User: My target is the tRNA-binding domain of the phenylalanine--tRNA ligase beta subunit from Rickettsia bellii.

Target sequence: AADLQKFEVAYIVSTKPHPSADKLKICEVETKNGNLQIVCGASNARAGIKVVLANIGVEIPNGKFKIKESNIRGEKSCGMLCSEEELFLASESEGIIELPEDAVVGEPFT

Starting 80-residue minibinder: SEEERRRYRRFFIRVFRAAGGDPEEADEIFESFLAALESTGVPRPTDLQMLSIIFIIFRQYGFDRAQLAVVRRLKREAAR

A model of the two together, with the target as the first chain:
């Protein structure tokens, strides 16, 4: 099983449409170390939700690969917002995980 | 190596086409897949591992539910 303590509770401060890709959103994400830009293709990504962040260097259980800084259709993405499926919390899932409002930004996901 | 890269590209293109990917995006998405694959440190990844990575990369690039379902079907077939 994956060590879920390596994943961080984060908060989507704002989103805007990706200038080059209408299915993508550019998310401003509050983390324990300041705000990050993350490009996300999930339809439920929106301002005001708490999410599960894989910071750069974190290994994703499903596929066992590490997150790197990326450039997605010309926009920098500094992490990944996780789904249940990616963390083996469900066999199938839609969109990214939305955490309860009382989840604490910057704390490990547990 | 160039030979491994060509093999990974052929695998990727087959899946990408099956899922209805936009040919204009193929090179960029392949490079993202290859970078993720190389980060595993696995010299000979299985089809299932490659498809698991492809699924996540496609999701990051905004593939819709129907397109992702194609990849899930291929993953189930590879797991048998």
């Amino acid at each position: 099983a994956a060590d879920l303590q390596k994943f961080e509770v984060a908060y989507i401060v704002s989103t805007k449409p990706h200038p080059s890709a209408d299915k993508l959103k550019i998310c401003e994400v509050e983390t324990k170390n300041g705000n990050l830009q993350i490009v996300c293709g999930a339809s439920n990504a929106r301002a005001g939700i708490k999410v599960v962040l894989a910071n750069i260097g974190v290994e994703i259980p499903n596929g066992k690969f590490k997150i790197k800084e990326s450039n997605i259709r010309g926009e920098k993405s500094c992490g990944m917002l996780c789904s249940e499926e990616e963390l083996f919390l469900a066999s199938e899932s839609e969109g990214i995980i939305e955490l309860p409002e009382d989840a604490v930004v910057g704390e490990p996901f547990t | 190596s160039e030979e491994e890269r060509r093999r990974y590209r052929r695998f990727f293109i087959r899946v990408f086409r099956a899922a209805g990917g936009d040919p204009e995006e193929a090179d960029e998405i392949f490079e993202s897949f290859l970078a993720a694959l190389e980060s595993t440190g696995v010299p000979r990844p299985t089809d299932l591992q490659m498809l698991s990575i492809i699924f996540i990369i496609f999701r990051q690039y905004g593939f819709d539910r129907a397109q992702l379902a194609v990849v899930r079907r291929l993953k189930r077939e590879a797991a048998r």

What is the site like?

Model: It is largely loops, with some strand and helix. Target F65, I72 and M80 offer hydrophobic surface, target E85, E86, E92 and E94 supply negative charge, and target R73 adds a positive one. The binder uses helices 2, 3 and 4. All structures and outcomes here are computed predictions, with no experiment behind them.

Each candidate is compared with the reference, the best design so far. Residues are the binder's unless marked as the target's.

User: In helix 3, F55 lies against target E85. What does F55→A do?

Model: The calculation favors it, making this the reference. Alanine has no lasting target contact. Removing the ring may spare the target's carboxylate an awkward nonpolar neighbor.

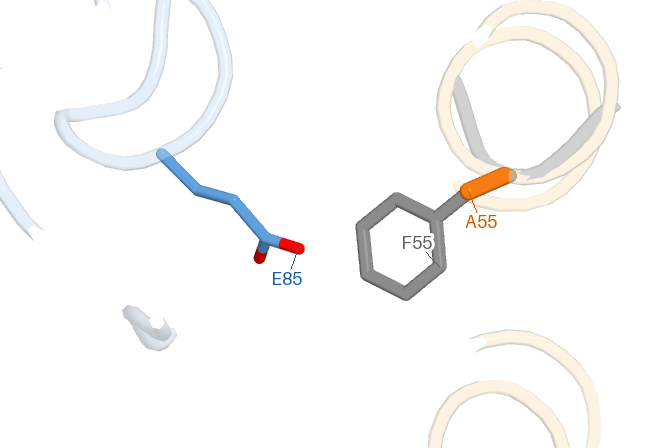
F55→A beside target E85, with the old side chain gray, the new one orange and the target blue. In every panel, a dashed line is a polar contact in that particular model; the text follows the consensus of the predictions, so the two can differ.

User: What about R59→N/Q60→I/R65→H? R59 hydrogen-bonds to the target L81 backbone and pairs with target E86, Q60 touches target M80, and R65 pairs with target E94.

Model: This candidate is strongly disfavored. I60 keeps target M80 and adds a backbone bond to target G41, and H65 hydrogen-bonds to target E94, but N59 only grazes the surface. Losing two salt bridges probably hurts, though no mutation is isolated.

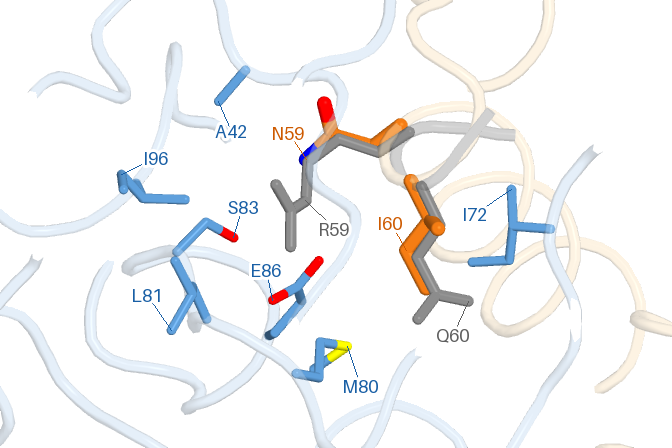
R59→N/Q60→I with target M80, L81, S83 and E86.

User: And Q60→M/R65→P/R72→Y? Besides the contacts of Q60 and R65, this involves R72's salt bridge to target E85 and its bond to the target S93 backbone.

Model: It is disfavored. M60 touches target I72 and M80, P65 meets target E94, and Y72 rests on target E85 and E92. Helix 4 gives up two salt bridges and takes on a proline, either of which could be costly.

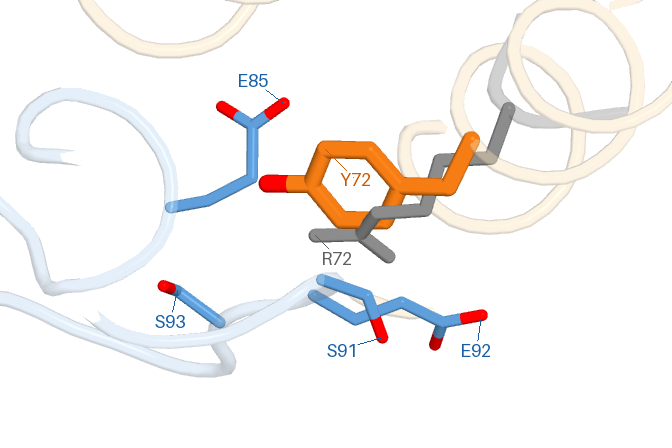
R72→Y among target E85, S91, E92 and S93.

User: How does D47→E/R65→P fare? D47 has no stable target contact, while R65 pairs with target E94.

Model: The calculation disfavors the pair. E47 stays out of the interface, and P65 touches target E94 without complementing its charge. That suggests position 65 is the problem.

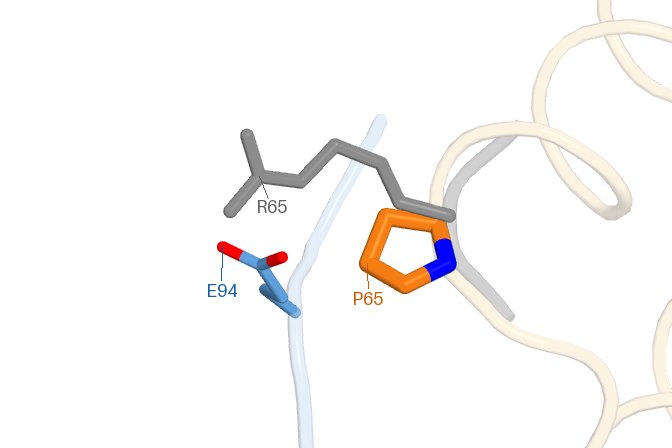
R65→P beside target E94.

User: Consider Q49→A/Q60→Y/R65→E. Q49 bonds to the target G63 backbone, and the other two meet target M80 and E94.

Model: It is disfavored by a wide margin. A49 loses contact, Y60 spreads across target F65, I67, S70 and M80, and E65 turns to target A42 and G95. The binder shifts, breaking bonds to target R73. The bulky ring and the charge reversal may both displace it.

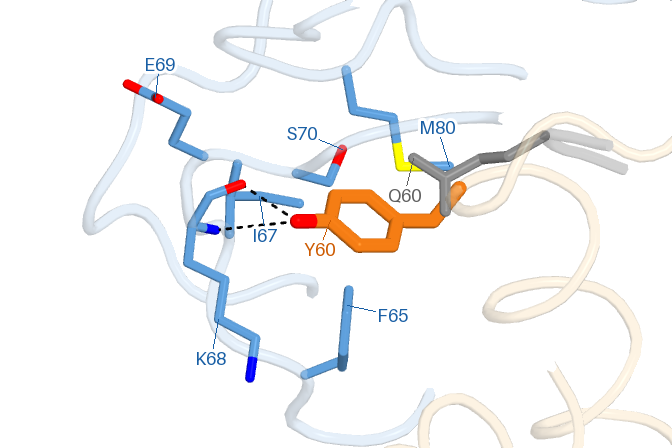
Q60→Y with target F65, I67, K68, S70 and M80.

User: What of E28→S/I56→T? E28 bonds to the target R73 backbone, and I56 sits against target N62, F65, M80 and E86.

Model: The calculation is essentially indifferent, so the reference stays. S28 loses its contact, while T56 keeps most of the packing and hydrogen-bonds to target E86. A loss and a gain may be cancelling.

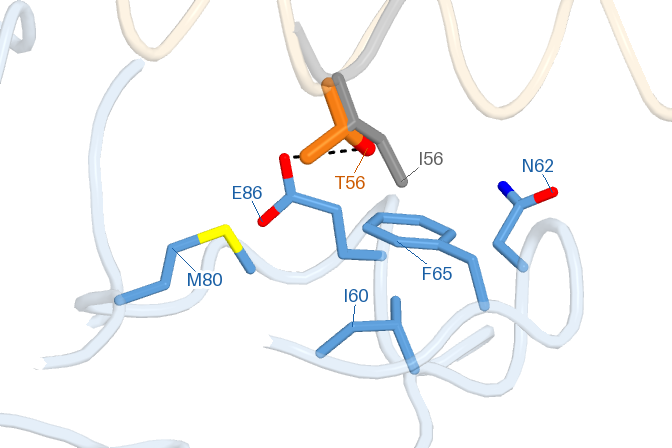
I56→T amid target N62, F65, M80 and E86.

User: And I13→L/I56→S/Q60→M? I13, in helix 1, has no regular target partner, I56 has the packing just described, and Q60 touches target M80.

Model: This set is favored, and all three mutations join the reference. S56 touches target F65 and hydrogen-bonds to target E86, M60 lies on target M80, and L13 remains outside the interface. A hydroxyl plausibly suits the carboxylate, and a flexible nonpolar chain the target's methionine, but the credit cannot be divided.

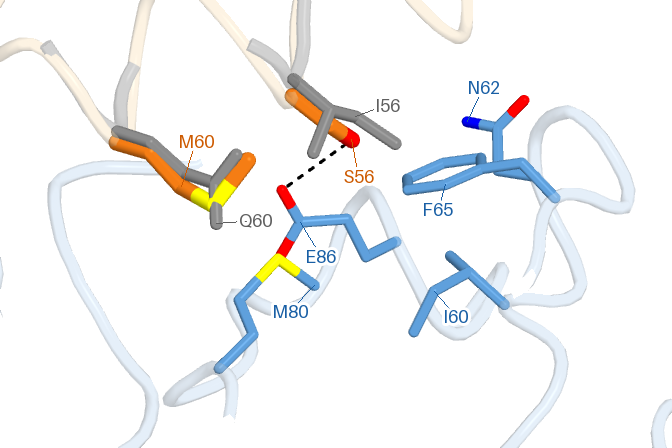
I56→S/Q60→M with target N62, F65, M80 and E86.

User: What happens with T46→P/R72→Y? T46 is a loop residue without lasting target contact, and R72 engages target E85, E92 and S93.

Model: The calculation slightly favors it, and both are carried forward. Y72 lies against all three target residues and keeps the bond to the target S93 backbone, while K75 takes over the salt bridge to target E85. P46 gains no contact but may stiffen the loop. Unlike the earlier tyrosine candidate, this one retains R65, which could help explain the difference.

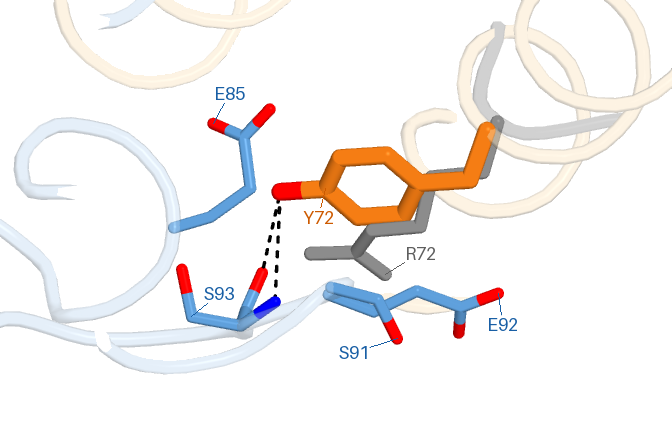
R72→Y alongside target E85, E92 and S93.

User: How about A36→R/R59→A/G62→Q? A36 touches target F65, R59 engages target L81, S83 and E86, and loop residue G62 skims target K23, L24 and G41.

Model: That is heavily disfavored. R36 still touches target F65 and Q62 bonds to the backbone of target K23 and G41, but A59 holds nothing. The new bonds probably cannot make up for losing R59.

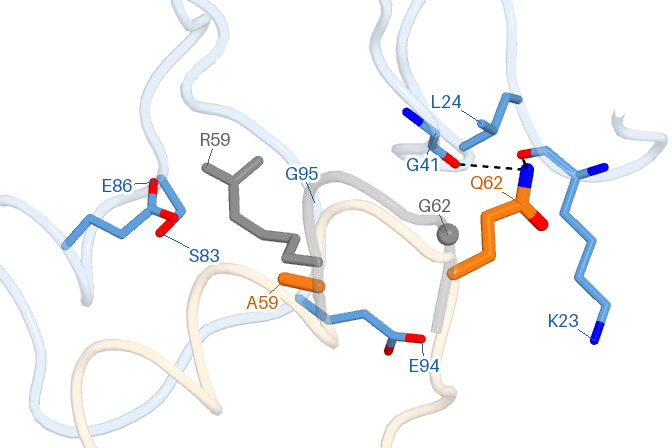
R59→A/G62→Q with target K23, G41, S83 and E86.

User: Take T40→D/S52→Y/R59→Q. T40 rests on target F65, S52 bonds to target N62, and R59 pairs with target E86.

Model: The calculation strongly disfavors it. D40 comes near the like charge of target E59, Y52 trades its hydrogen bond for packing against target N62 and F88, and Q59 bonds to target S83 and E86 without a salt bridge. Repulsion and lost charge pairing may both contribute.

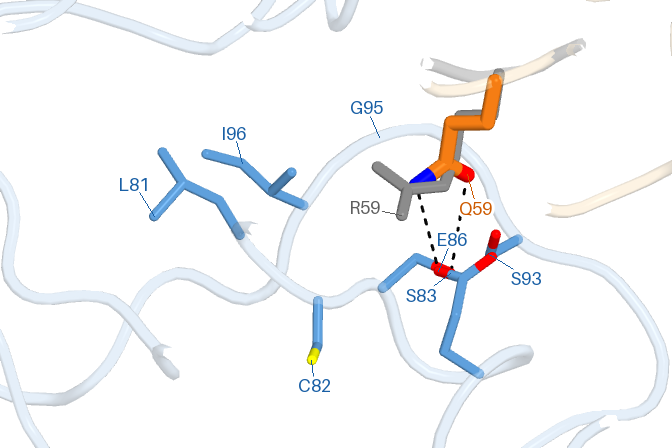
R59→Q near target L81, S83 and E86.

User: I53 sits against target G63 and F65. What does I53→D do alone?

Model: It is sharply disfavored. D53 bonds to the target K64 backbone and still meets target F65, but the bond from S52 to target N62 disappears. Pulling a carboxylate out of water to face an aromatic ring is likely expensive.

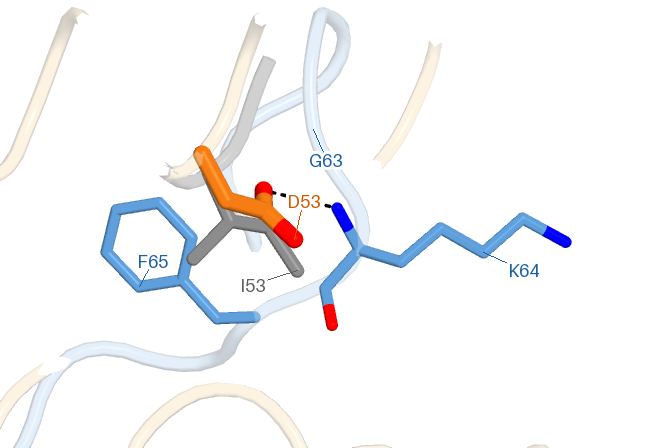
I53→D beside target G63, K64 and F65.

User: And E28→K/T40→A in helix 2? E28 holds the target R73 backbone, and T40 touches target F65.

Model: The pair is strongly disfavored. K28 merely brushes target N71, and A40 hardly reaches target F65. Since the candidate with S28 lost the same bond without an overall penalty, the cause may be positive charge near target R73, reduced packing at position 40, or both.

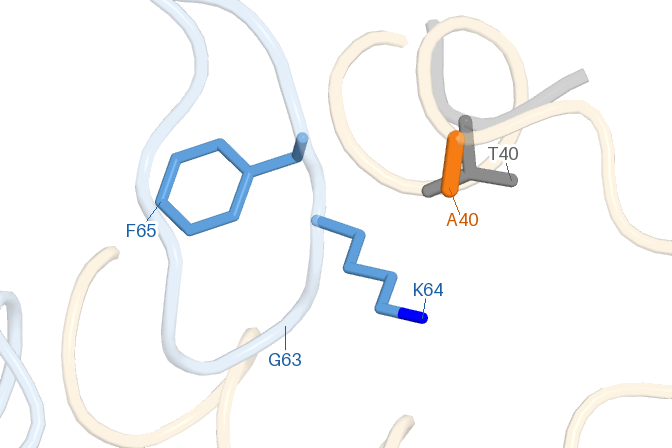
T40→A with target G63, K64 and F65.

User: What about E25→D/K75→N? These form salt bridges with target R73 and E85, respectively.

Model: The calculation disfavors this candidate. D25 keeps its bridge, but N75 loses contact, and the bridge from R65 to target E94 also goes. Poorer pairing with the target's glutamates is the likely reason.

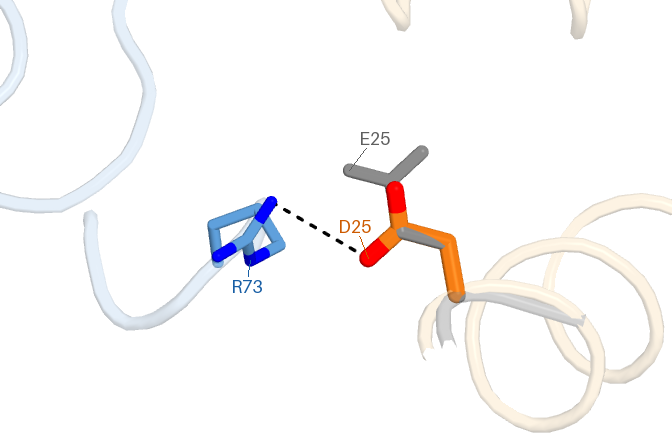
E25→D beside target R73.

User: How does E24→D/D47→E/R65→P compare? Neither acid has a steady target partner, while R65 pairs with target E94.

Model: It comes out disfavored. D24 just grazes target R73, neither E47 nor P65 holds the target, and E25 loses its salt bridge. As before, proline probably costs a useful charge and may disturb the helix.

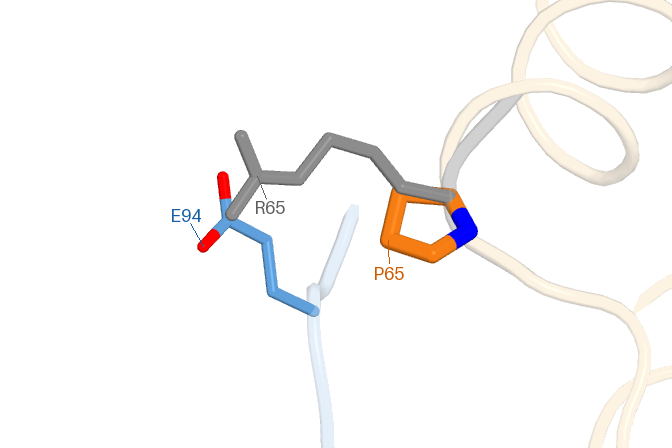
R65→P with target E94.

User: And M60→F/Y72→H? M60 touches target M80 and shares a backbone hydrogen bond with target G41, while Y72 covers target E85, E92 and S93.

Model: The calculation disfavors it greatly. F60 reaches across target F65, I67, K68, S70 and M80, and H72 bonds to target E85. The binder moves, losing bonds to the backbone of target K66 and R73. A shift also accompanied Y60, suggesting that rings fit poorly here, although neither appears alone.

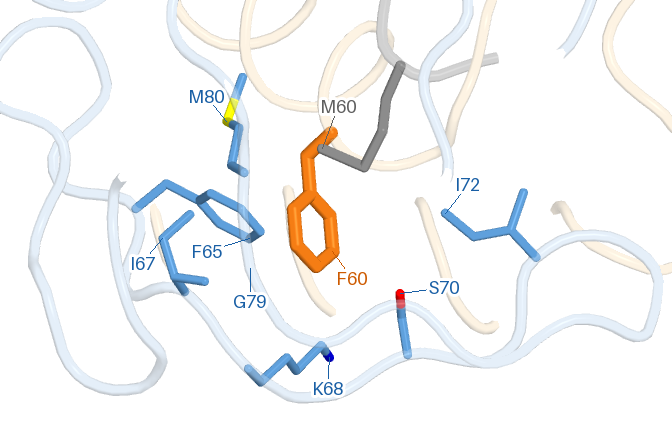
M60→F among target F65, I67, K68, S70 and M80.

User: Which design is best overall?

Model: The one carrying I13→L/T46→P/F55→A/I56→S/Q60→M/R72→Y. It is strongly favored over the start, and its interface is predicted with confidence.

Final sequence: SEEERRRYRRFFLRVFRAAGGDPEEADEIFESFLAALESTGVPRPPDLQMLSIIASIFRMYGFDRAQLAVVYRLKREAAR

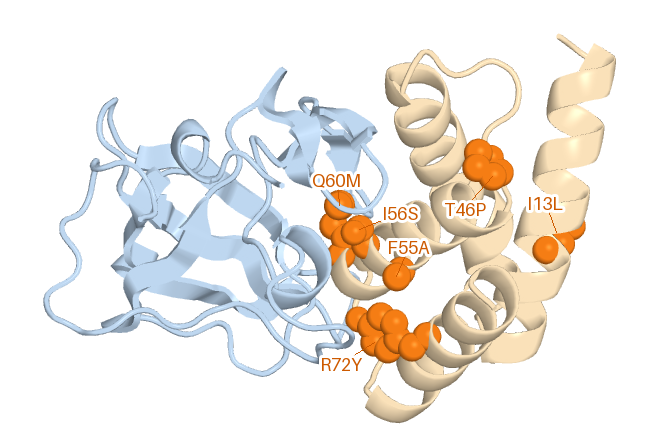
The final complex, with the target pale blue, the binder pale orange and side chains that differ from the start as orange spheres.

User: What does this target want from a binder?

Model: The predictions favor uncharged packing around target F65 and M80, supplied by A36, T40, hydrophobic I53 and flexible M60. They favor alanine over phenylalanine at 55 and, within combinations, a small hydroxyl at 56 for target E86 and tyrosine at 72. Q49 and S52 add hydrogen bonds to target G63 and N62.

Around that center, the favored design matches charges. R59, R65, K75 and R76 pair with target E86, E94, E85 and E92, respectively, while E25 and E28 meet target R73. Every candidate replacing R59 or R65 is disfavored.

The predictions argue against those replacements, aspartate at 53 or 40, aromatic rings at 60, and possibly lysine at 28. Only the mutations at 53 and 55 appear alone, so the other preferences are inferred from combinations and modelled contacts.